# A nanobody against an Imm40 family immunity protein

The target is an Imm40 family immunity protein from Gammaproteobacteria.

Target sequence: MNIPEELKGKEITLGHLHLSEIAWRKIDALKLVGHLQSKGDFILGGDVLKKEVDGYRPNYDSWYLNQEDGDATQSAERARNYINKYPEGDYAFVFVVA

Starting nanobody, numbered sequentially along the chain: EVQLVESGGGLVQPGGSLRLSCAASGFIFRAVKLYWVRQAPGKGLEWVATITSALSYAYYVDSVKGRFTISRDNAKKSLYLQMNSLRAEDTAVYYCARGRPESINREEGLLNIDYRGQGTLVTVSS

Every structure here is computed, and every statement about binding is inferred from those structures, with nothing measured.

## CDR2, CDR1 and the target's strands

If the binder's alanine 54 were changed to valine, would binding suffer? Yes, predicted binding suffers. Ala54, in CDR2, lies against target Asp47 and Val94, and its backbone hydrogen-bonds to Asp47. Valine keeps these contacts and reaches target Gly46 and Val96, but binder Ser53 loses its backbone bond to Asp47 and binder Arg30 leaves Val96. The branched side chain probably crowds a close fit. The template, meaning the best design so far, remains the starting nanobody.

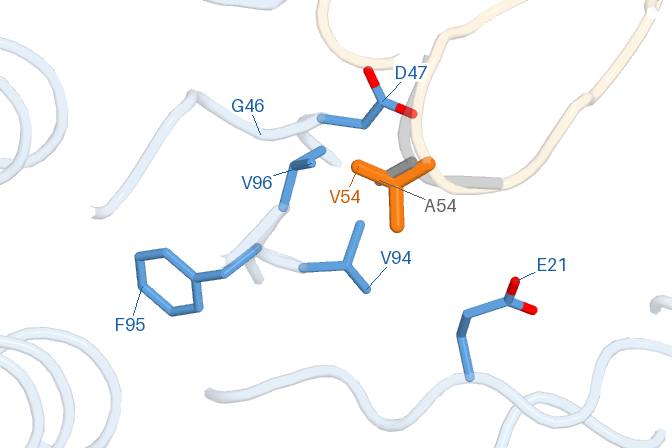
Alanine 54 to valine, with the old side chain gray, the new one orange and target residues, including Asp47, Val94 and Val96, blue. In every panel, a dashed line is a polar contact in that particular model; some don't hold up in repeat predictions, and the text doesn't count them.

Would changing serine 53 to alanine give me a better binder than I have now? Yes, a better one is predicted. Serine hydrogen-bonds to target Asp47 through both side chain and backbone, whereas alanine only grazes it, though later models restore the backbone bond. Binder Leu55 gains contact with target Leu14, while binder Pro101 loses target Asn66. These contacts do not clearly explain the gain. Ala53 joins the template.

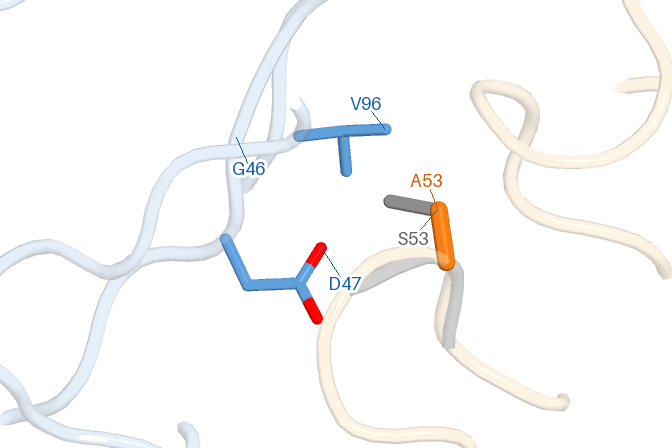
Serine 53 to alanine, beside target Gly46, Asp47 and Val96.

Does the isoleucine 28 to threonine variant bind less well than the template? No, it is expected to bind about as well. In CDR1, isoleucine touches target Leu44, Gln67 and Glu68. Threonine retains only Leu44 but adds a backbone hydrogen bond to target Asn66, apparently an even trade. The template keeps Ile28.

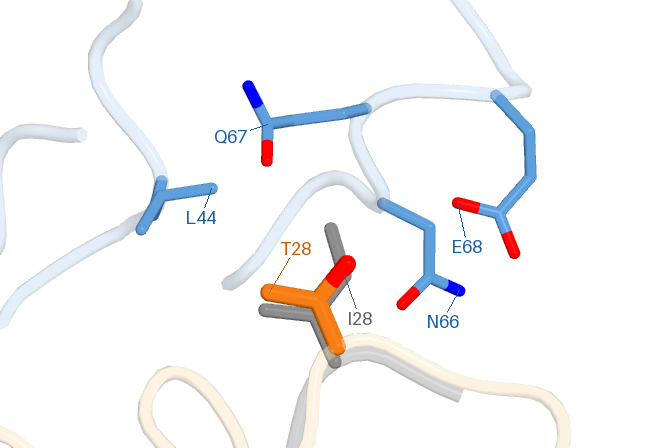
Isoleucine 28 to threonine, with target Leu44, Asn66, Gln67 and Glu68.

How do isoleucine 28 to lysine and alanine 54 to histidine together affect the bound state? The modelled complex is greatly destabilised. Lys28 gives up isoleucine's packing for a hydrogen bond to target Gln67. His54 rests on target Val96 in place of Asp47 and Val94, binder Thr52 loses its hydrogen bond to Asp47, and binder Leu55 leaves target Leu14. Crowding in CDR2 is plausible, but this step cannot separate the changes. Neither is kept.

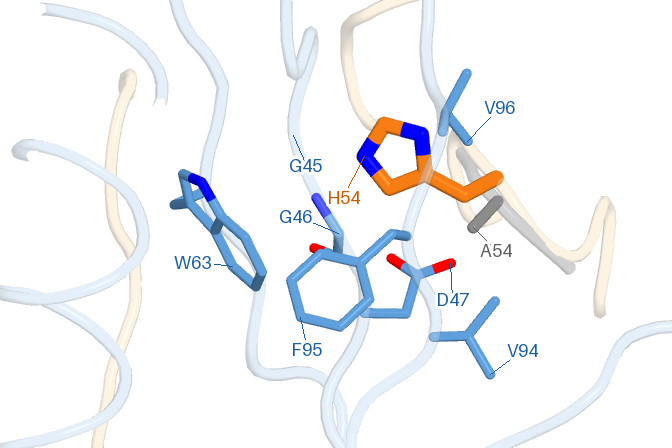
Alanine 54 to histidine, near target Asp47, Trp63, Val94 and Val96.

If tyrosine 57 became phenylalanine, would binding suffer? No, predicted binding holds steady. Either ring sits against target Leu17, Pro58 and Tyr60. Removing the hydroxyl costs a hydrogen bond to target Arg57, which suggests that the ring matters more than that bond. Tyr57 stays.

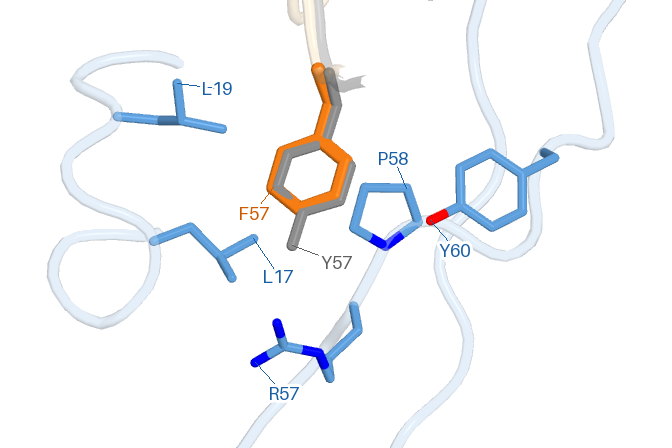
Tyrosine 57 to phenylalanine, among target Leu17, Arg57, Pro58 and Tyr60.

## CDR3 and the target loop around Tyr60

Would changing arginine 100 to phenylalanine and arginine 106 to glutamate give me a better binder? Yes, the pair is predicted to bind better. Position 100 only brushes target Tyr64 with either side chain. Position 106 shifts from target Asn59 to Tyr60 and keeps its backbone bond to Asp61, while binder Tyr59 gains packing and a hydrogen bond with target Pro58. This step alone cannot divide the credit. Both changes enter the template.

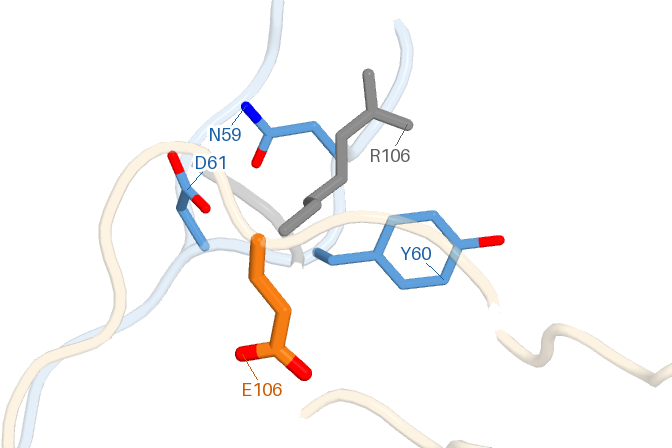
Arginine 106 to glutamate, beside target Asn59, Tyr60 and Asp61.

Does the variant returning glutamate 106 to arginine bind less well than the template? Yes, its computed binding is weaker. Arginine merely skims target Asn59, Tyr60 and Asp61, without glutamate's packing or backbone bond. Binder Glu102 also loses packing against target Arg78, and binder Ser103 loses a hydrogen bond to target Ser62. With Phe100 unchanged, this shows that Glu106 contributes, perhaps by helping CDR3 settle against the target. It stays.

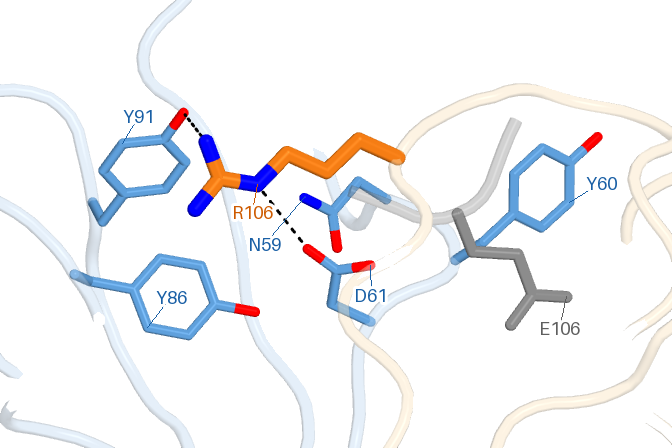
Glutamate 106 to arginine, near target Asn59, Tyr60 and Asp61.

## The CDR2 tip around target Asp47

What do alanine 53 to tyrosine and leucine 55 to arginine do to the bound state? It is predicted to be severely destabilised. In the template, both backbones bond to target Asp47, and Leu55 nestles among target Leu14, Leu19, Glu21, Leu49 and Val94. The variant cannot be placed reliably on the target, so its contacts are unknown. Added bulk and a charge in a greasy patch are both suspects, and neither change is kept.

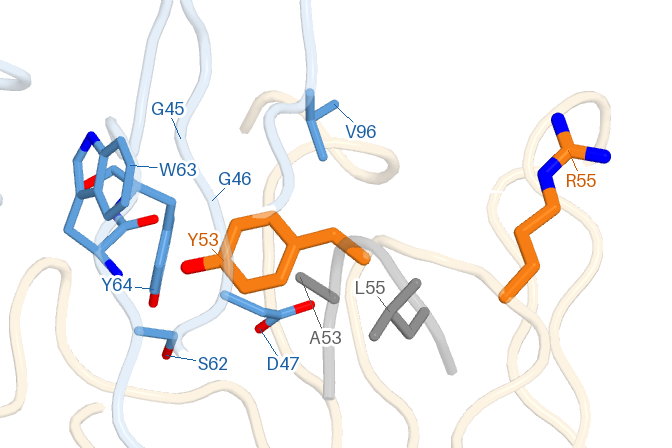
Alanine 53 to tyrosine and leucine 55 to arginine, with target Asp47, Trp63, Tyr64 and Val96.

If alanine 54 to histidine were made alone, would binding suffer? Yes, predicted binding suffers badly. Histidine keeps the backbone bond to target Asp47 and the contact with Val94, but trades packing on Asp47 for Glu21 and Val96. Hydrogen bonds vanish between binder Thr52 and target Asp47, and between binder Arg30 and target Val97. As with valine, a larger residue seems to displace its neighbours. Ala54 stays.

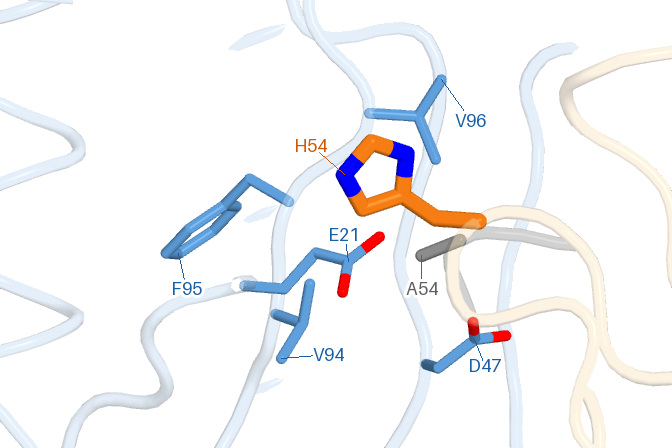
Alanine 54 to histidine, among target Glu21, Asp47, Val94 and Val96.

Would leucine 55 to arginine alone give me a better binder? No, a far worse one is predicted. Leucine's packing and backbone bond give way to glancing contact with target Leu19 and Glu21, and binder Thr52 again loses its hydrogen bond to target Asp47. Despite the nearby acidic residues, this largely hydrophobic patch appears unsuited to arginine. Leu55 stays.

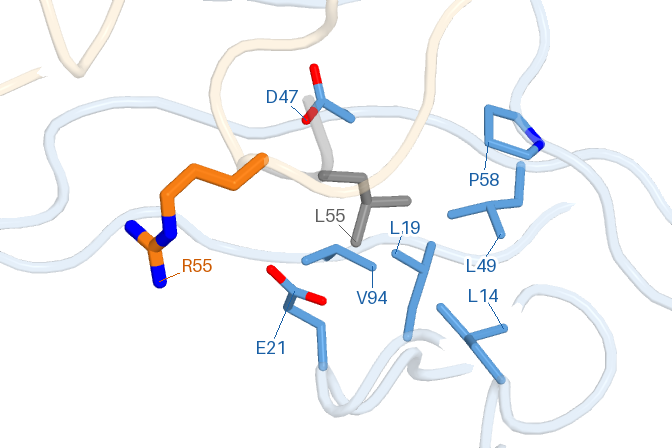
Leucine 55 to arginine, with target Leu14, Leu19, Glu21, Asp47 and Leu49.

Does the leucine 55 to methionine variant bind less well than the template? No, about as well in the prediction. Methionine loses target Leu14 and Glu21, but keeps Leu19, Leu49, Val94 and the backbone bond, and adds packing against Asp47 and Pro58. A flexible, nonpolar residue of similar size seems an adequate substitute. The template is unchanged.

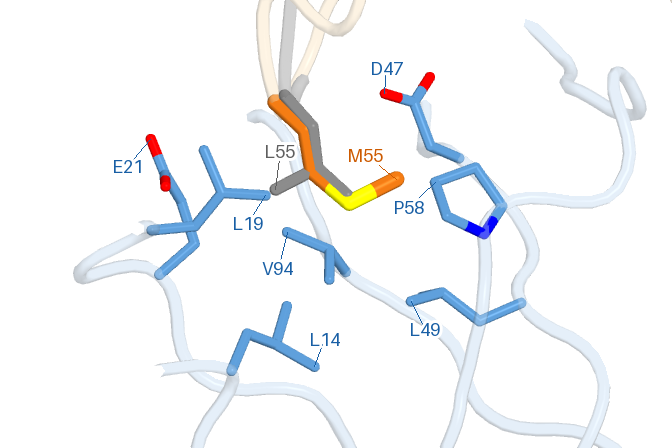
Leucine 55 to methionine, among target Leu19, Asp47, Leu49, Pro58 and Val94.

## Along target Tyr60, Ser62 and Tyr64

How do phenylalanine 100 to tyrosine and serine 103 to lysine affect the bound state? The computed complex is destabilised. Either ring at 100 scarcely meets target Tyr64. Lys103 preserves the backbone bonds to target Ser62 and Tyr82, but lacks the bond from serine's hydroxyl to the Ser62 backbone. That loss may explain the result, although neither change is tested alone. Both are dropped.

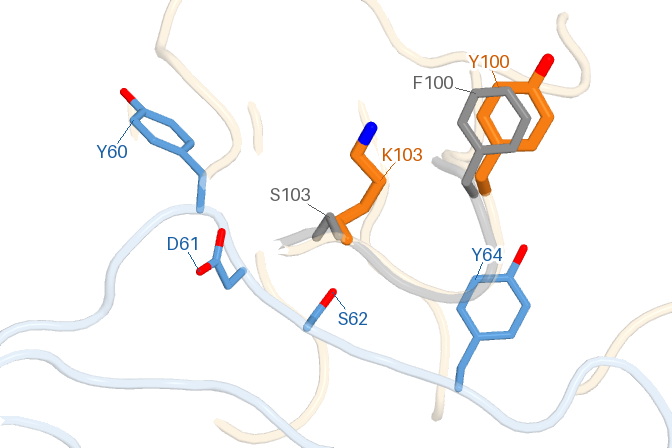
Serine 103 to lysine and phenylalanine 100 to tyrosine, with target Tyr60, Asp61, Ser62 and Tyr64.

If tyrosine 59 became arginine, would binding suffer? No, predicted binding actually improves. This CDR2 tyrosine hydrogen-bonds to the backbone of target Pro58 and Asn59 and leans on Pro58 and Tyr60, while arginine keeps only the Tyr60 contact. However, binder Lys33 gains a hydrogen bond to target Ser62, and binder Thr52 and Tyr57 gain packing against target Tyr60. The benefit may therefore come through the neighbours. Arg59 joins the template.

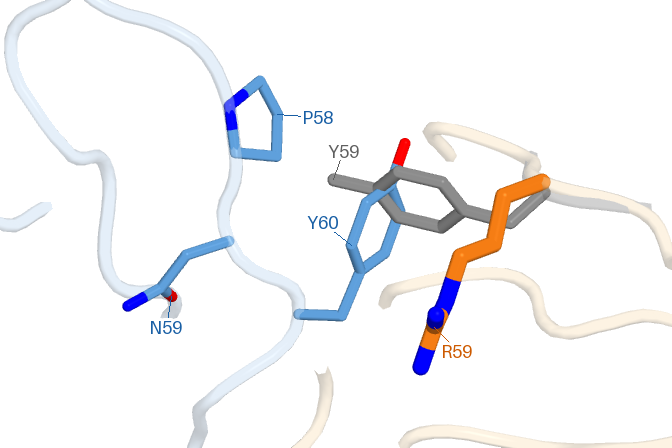
Tyrosine 59 to arginine, beside target Pro58, Asn59 and Tyr60.

Would lysine 33 to valine with alanine 53 to tyrosine give me a better binder? No, it is expected to be much worse. Valine cannot make the side-chain hydrogen bonds that Lys33, in CDR1, forms with target Ser62 and the Tyr60 backbone. Tyrosine adds bulk where Ala53 bonds to target Asp47. No dependable bound arrangement emerges, as in the other step containing Tyr53, which casts suspicion on that residue without isolating it. The template stands.

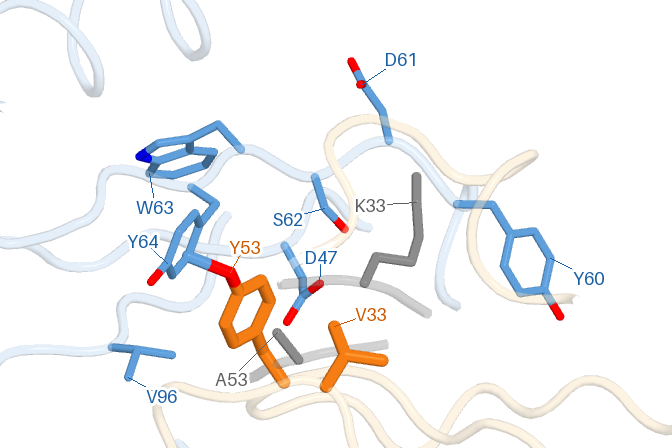
Alanine 53 to tyrosine and lysine 33 to valine, with target Asp47, Tyr60, Ser62 and Tyr64.

## CDR3 and the target helix

Does the proline 101 to threonine variant bind less well than the template? No, its modelled binding is about the same. Both residues pair backbone to backbone with target Tyr64 and lie against Tyr64 and Asn66. Threonine adds hydrogen bonds to target Arg78 for no evident gain, perhaps because they only replace bonds to water. Pro101 stays.

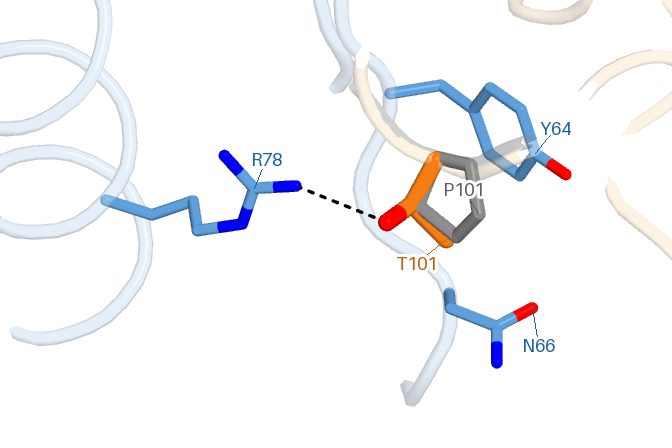
Proline 101 to threonine, with target Tyr64, Asn66 and Arg78.

What does glutamate 102 to aspartate do to the bound state? Its predicted stability is essentially unaltered. The shorter acid still forms salt bridges with target Arg78 and Lys85 and touches Tyr82. Binder Ile28 loses target Glu68, and binder Ser103 loses its side-chain bond to target Ser62, without apparent cost. Charge may matter more than length here. Glu102 stays.

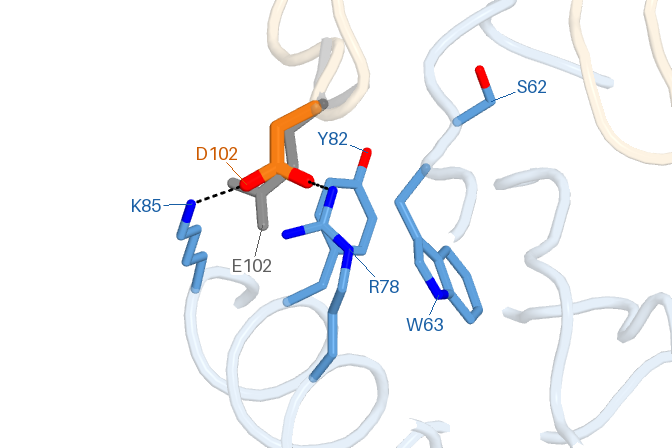
Glutamate 102 to aspartate, facing target Arg78, Tyr82 and Lys85.

If isoleucine 104 became tyrosine, would binding suffer? No, it is predicted to hold steady. Isoleucine touches target Tyr82, Lys85 and Tyr86, whereas tyrosine meets only Tyr86. Contact between the aromatic residues may make up the difference, or the position may simply be tolerant. Ile104 stays.

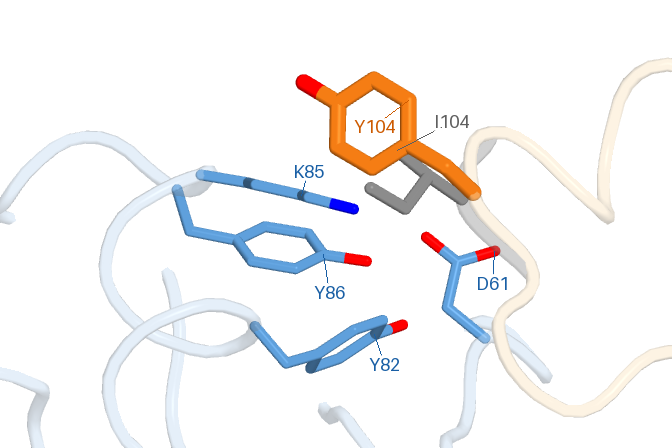
Isoleucine 104 to tyrosine, near target Tyr82, Lys85 and Tyr86.

## CDR2 beside target Glu21

Would alanine 54 to arginine with leucine 55 to tyrosine give me a better binder? No, predicted binding is far worse. Arg54 gains a salt bridge to target Glu21, but Tyr55 loses leucine's contacts with target Leu14 and Leu49 and its backbone bond to Asp47. Binder Thr52 and Lys33 also lose their hydrogen bonds to target Asp47 and Ser62, respectively. The salt bridge apparently cannot offset the combined bulk, and neither change is kept.

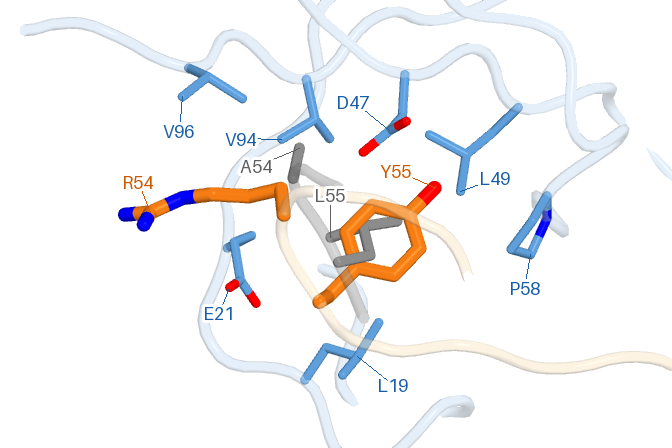
Leucine 55 to tyrosine and alanine 54 to arginine, with target Glu21, Asp47, Leu49 and Val94.

## The whole interface

The best design carries serine 53 to alanine, tyrosine 59 to arginine, arginine 100 to phenylalanine and arginine 106 to glutamate. It is predicted to bind far better than the starting nanobody, and its interface is modelled with confidence.

Final sequence: EVQLVESGGGLVQPGGSLRLSCAASGFIFRAVKLYWVRQAPGKGLEWVATITAALSYARYVDSVKGRFTISRDNAKKSLYLQMNSLRAEDTAVYYCARGFPESINEEEGLLNIDYRGQGTLVTVSS

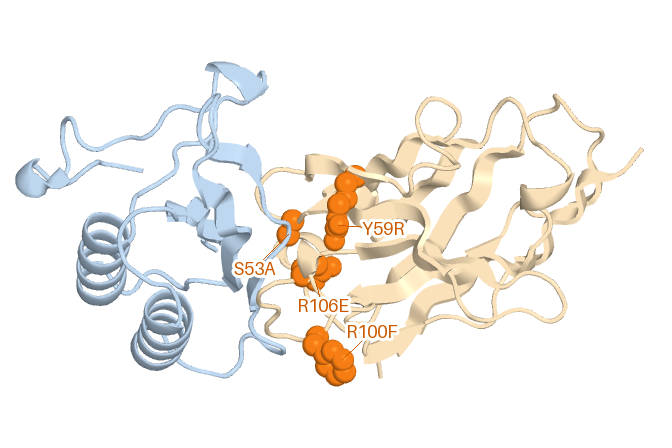
The final complex, with the target pale blue, the binder pale orange and the side chains that differ from the start as orange spheres.

What does this target want from a binder? The predictions favor a compact CDR2 tip around target Asp47, with Thr52 supplying a hydrogen bond, alanines at 53 and 54, and leucine or methionine at 55 in the hydrophobic patch. Around target Tyr60 they favor an aromatic ring at binder position 57, arginine at 59 and glutamate at 106, with binder Lys33 bonding nearby.

In CDR3, the favored designs pair the backbones of 101 and 103 with target Tyr64 and Ser62, retain Ser103, and present an acid at 102 to target Arg78 and Lys85. Binder positions 28, 101 and 104 tolerate the single changes tried, and Phe100 has no demonstrated benefit of its own.

The predictions argue against enlarging binder position 54, placing arginine at 55 and, on the evidence of paired changes only, putting tyrosine at 53. Every variant seen to lose the hydrogen bond between binder Thr52 and target Asp47 is predicted to bind far worse, whatever new contacts it makes.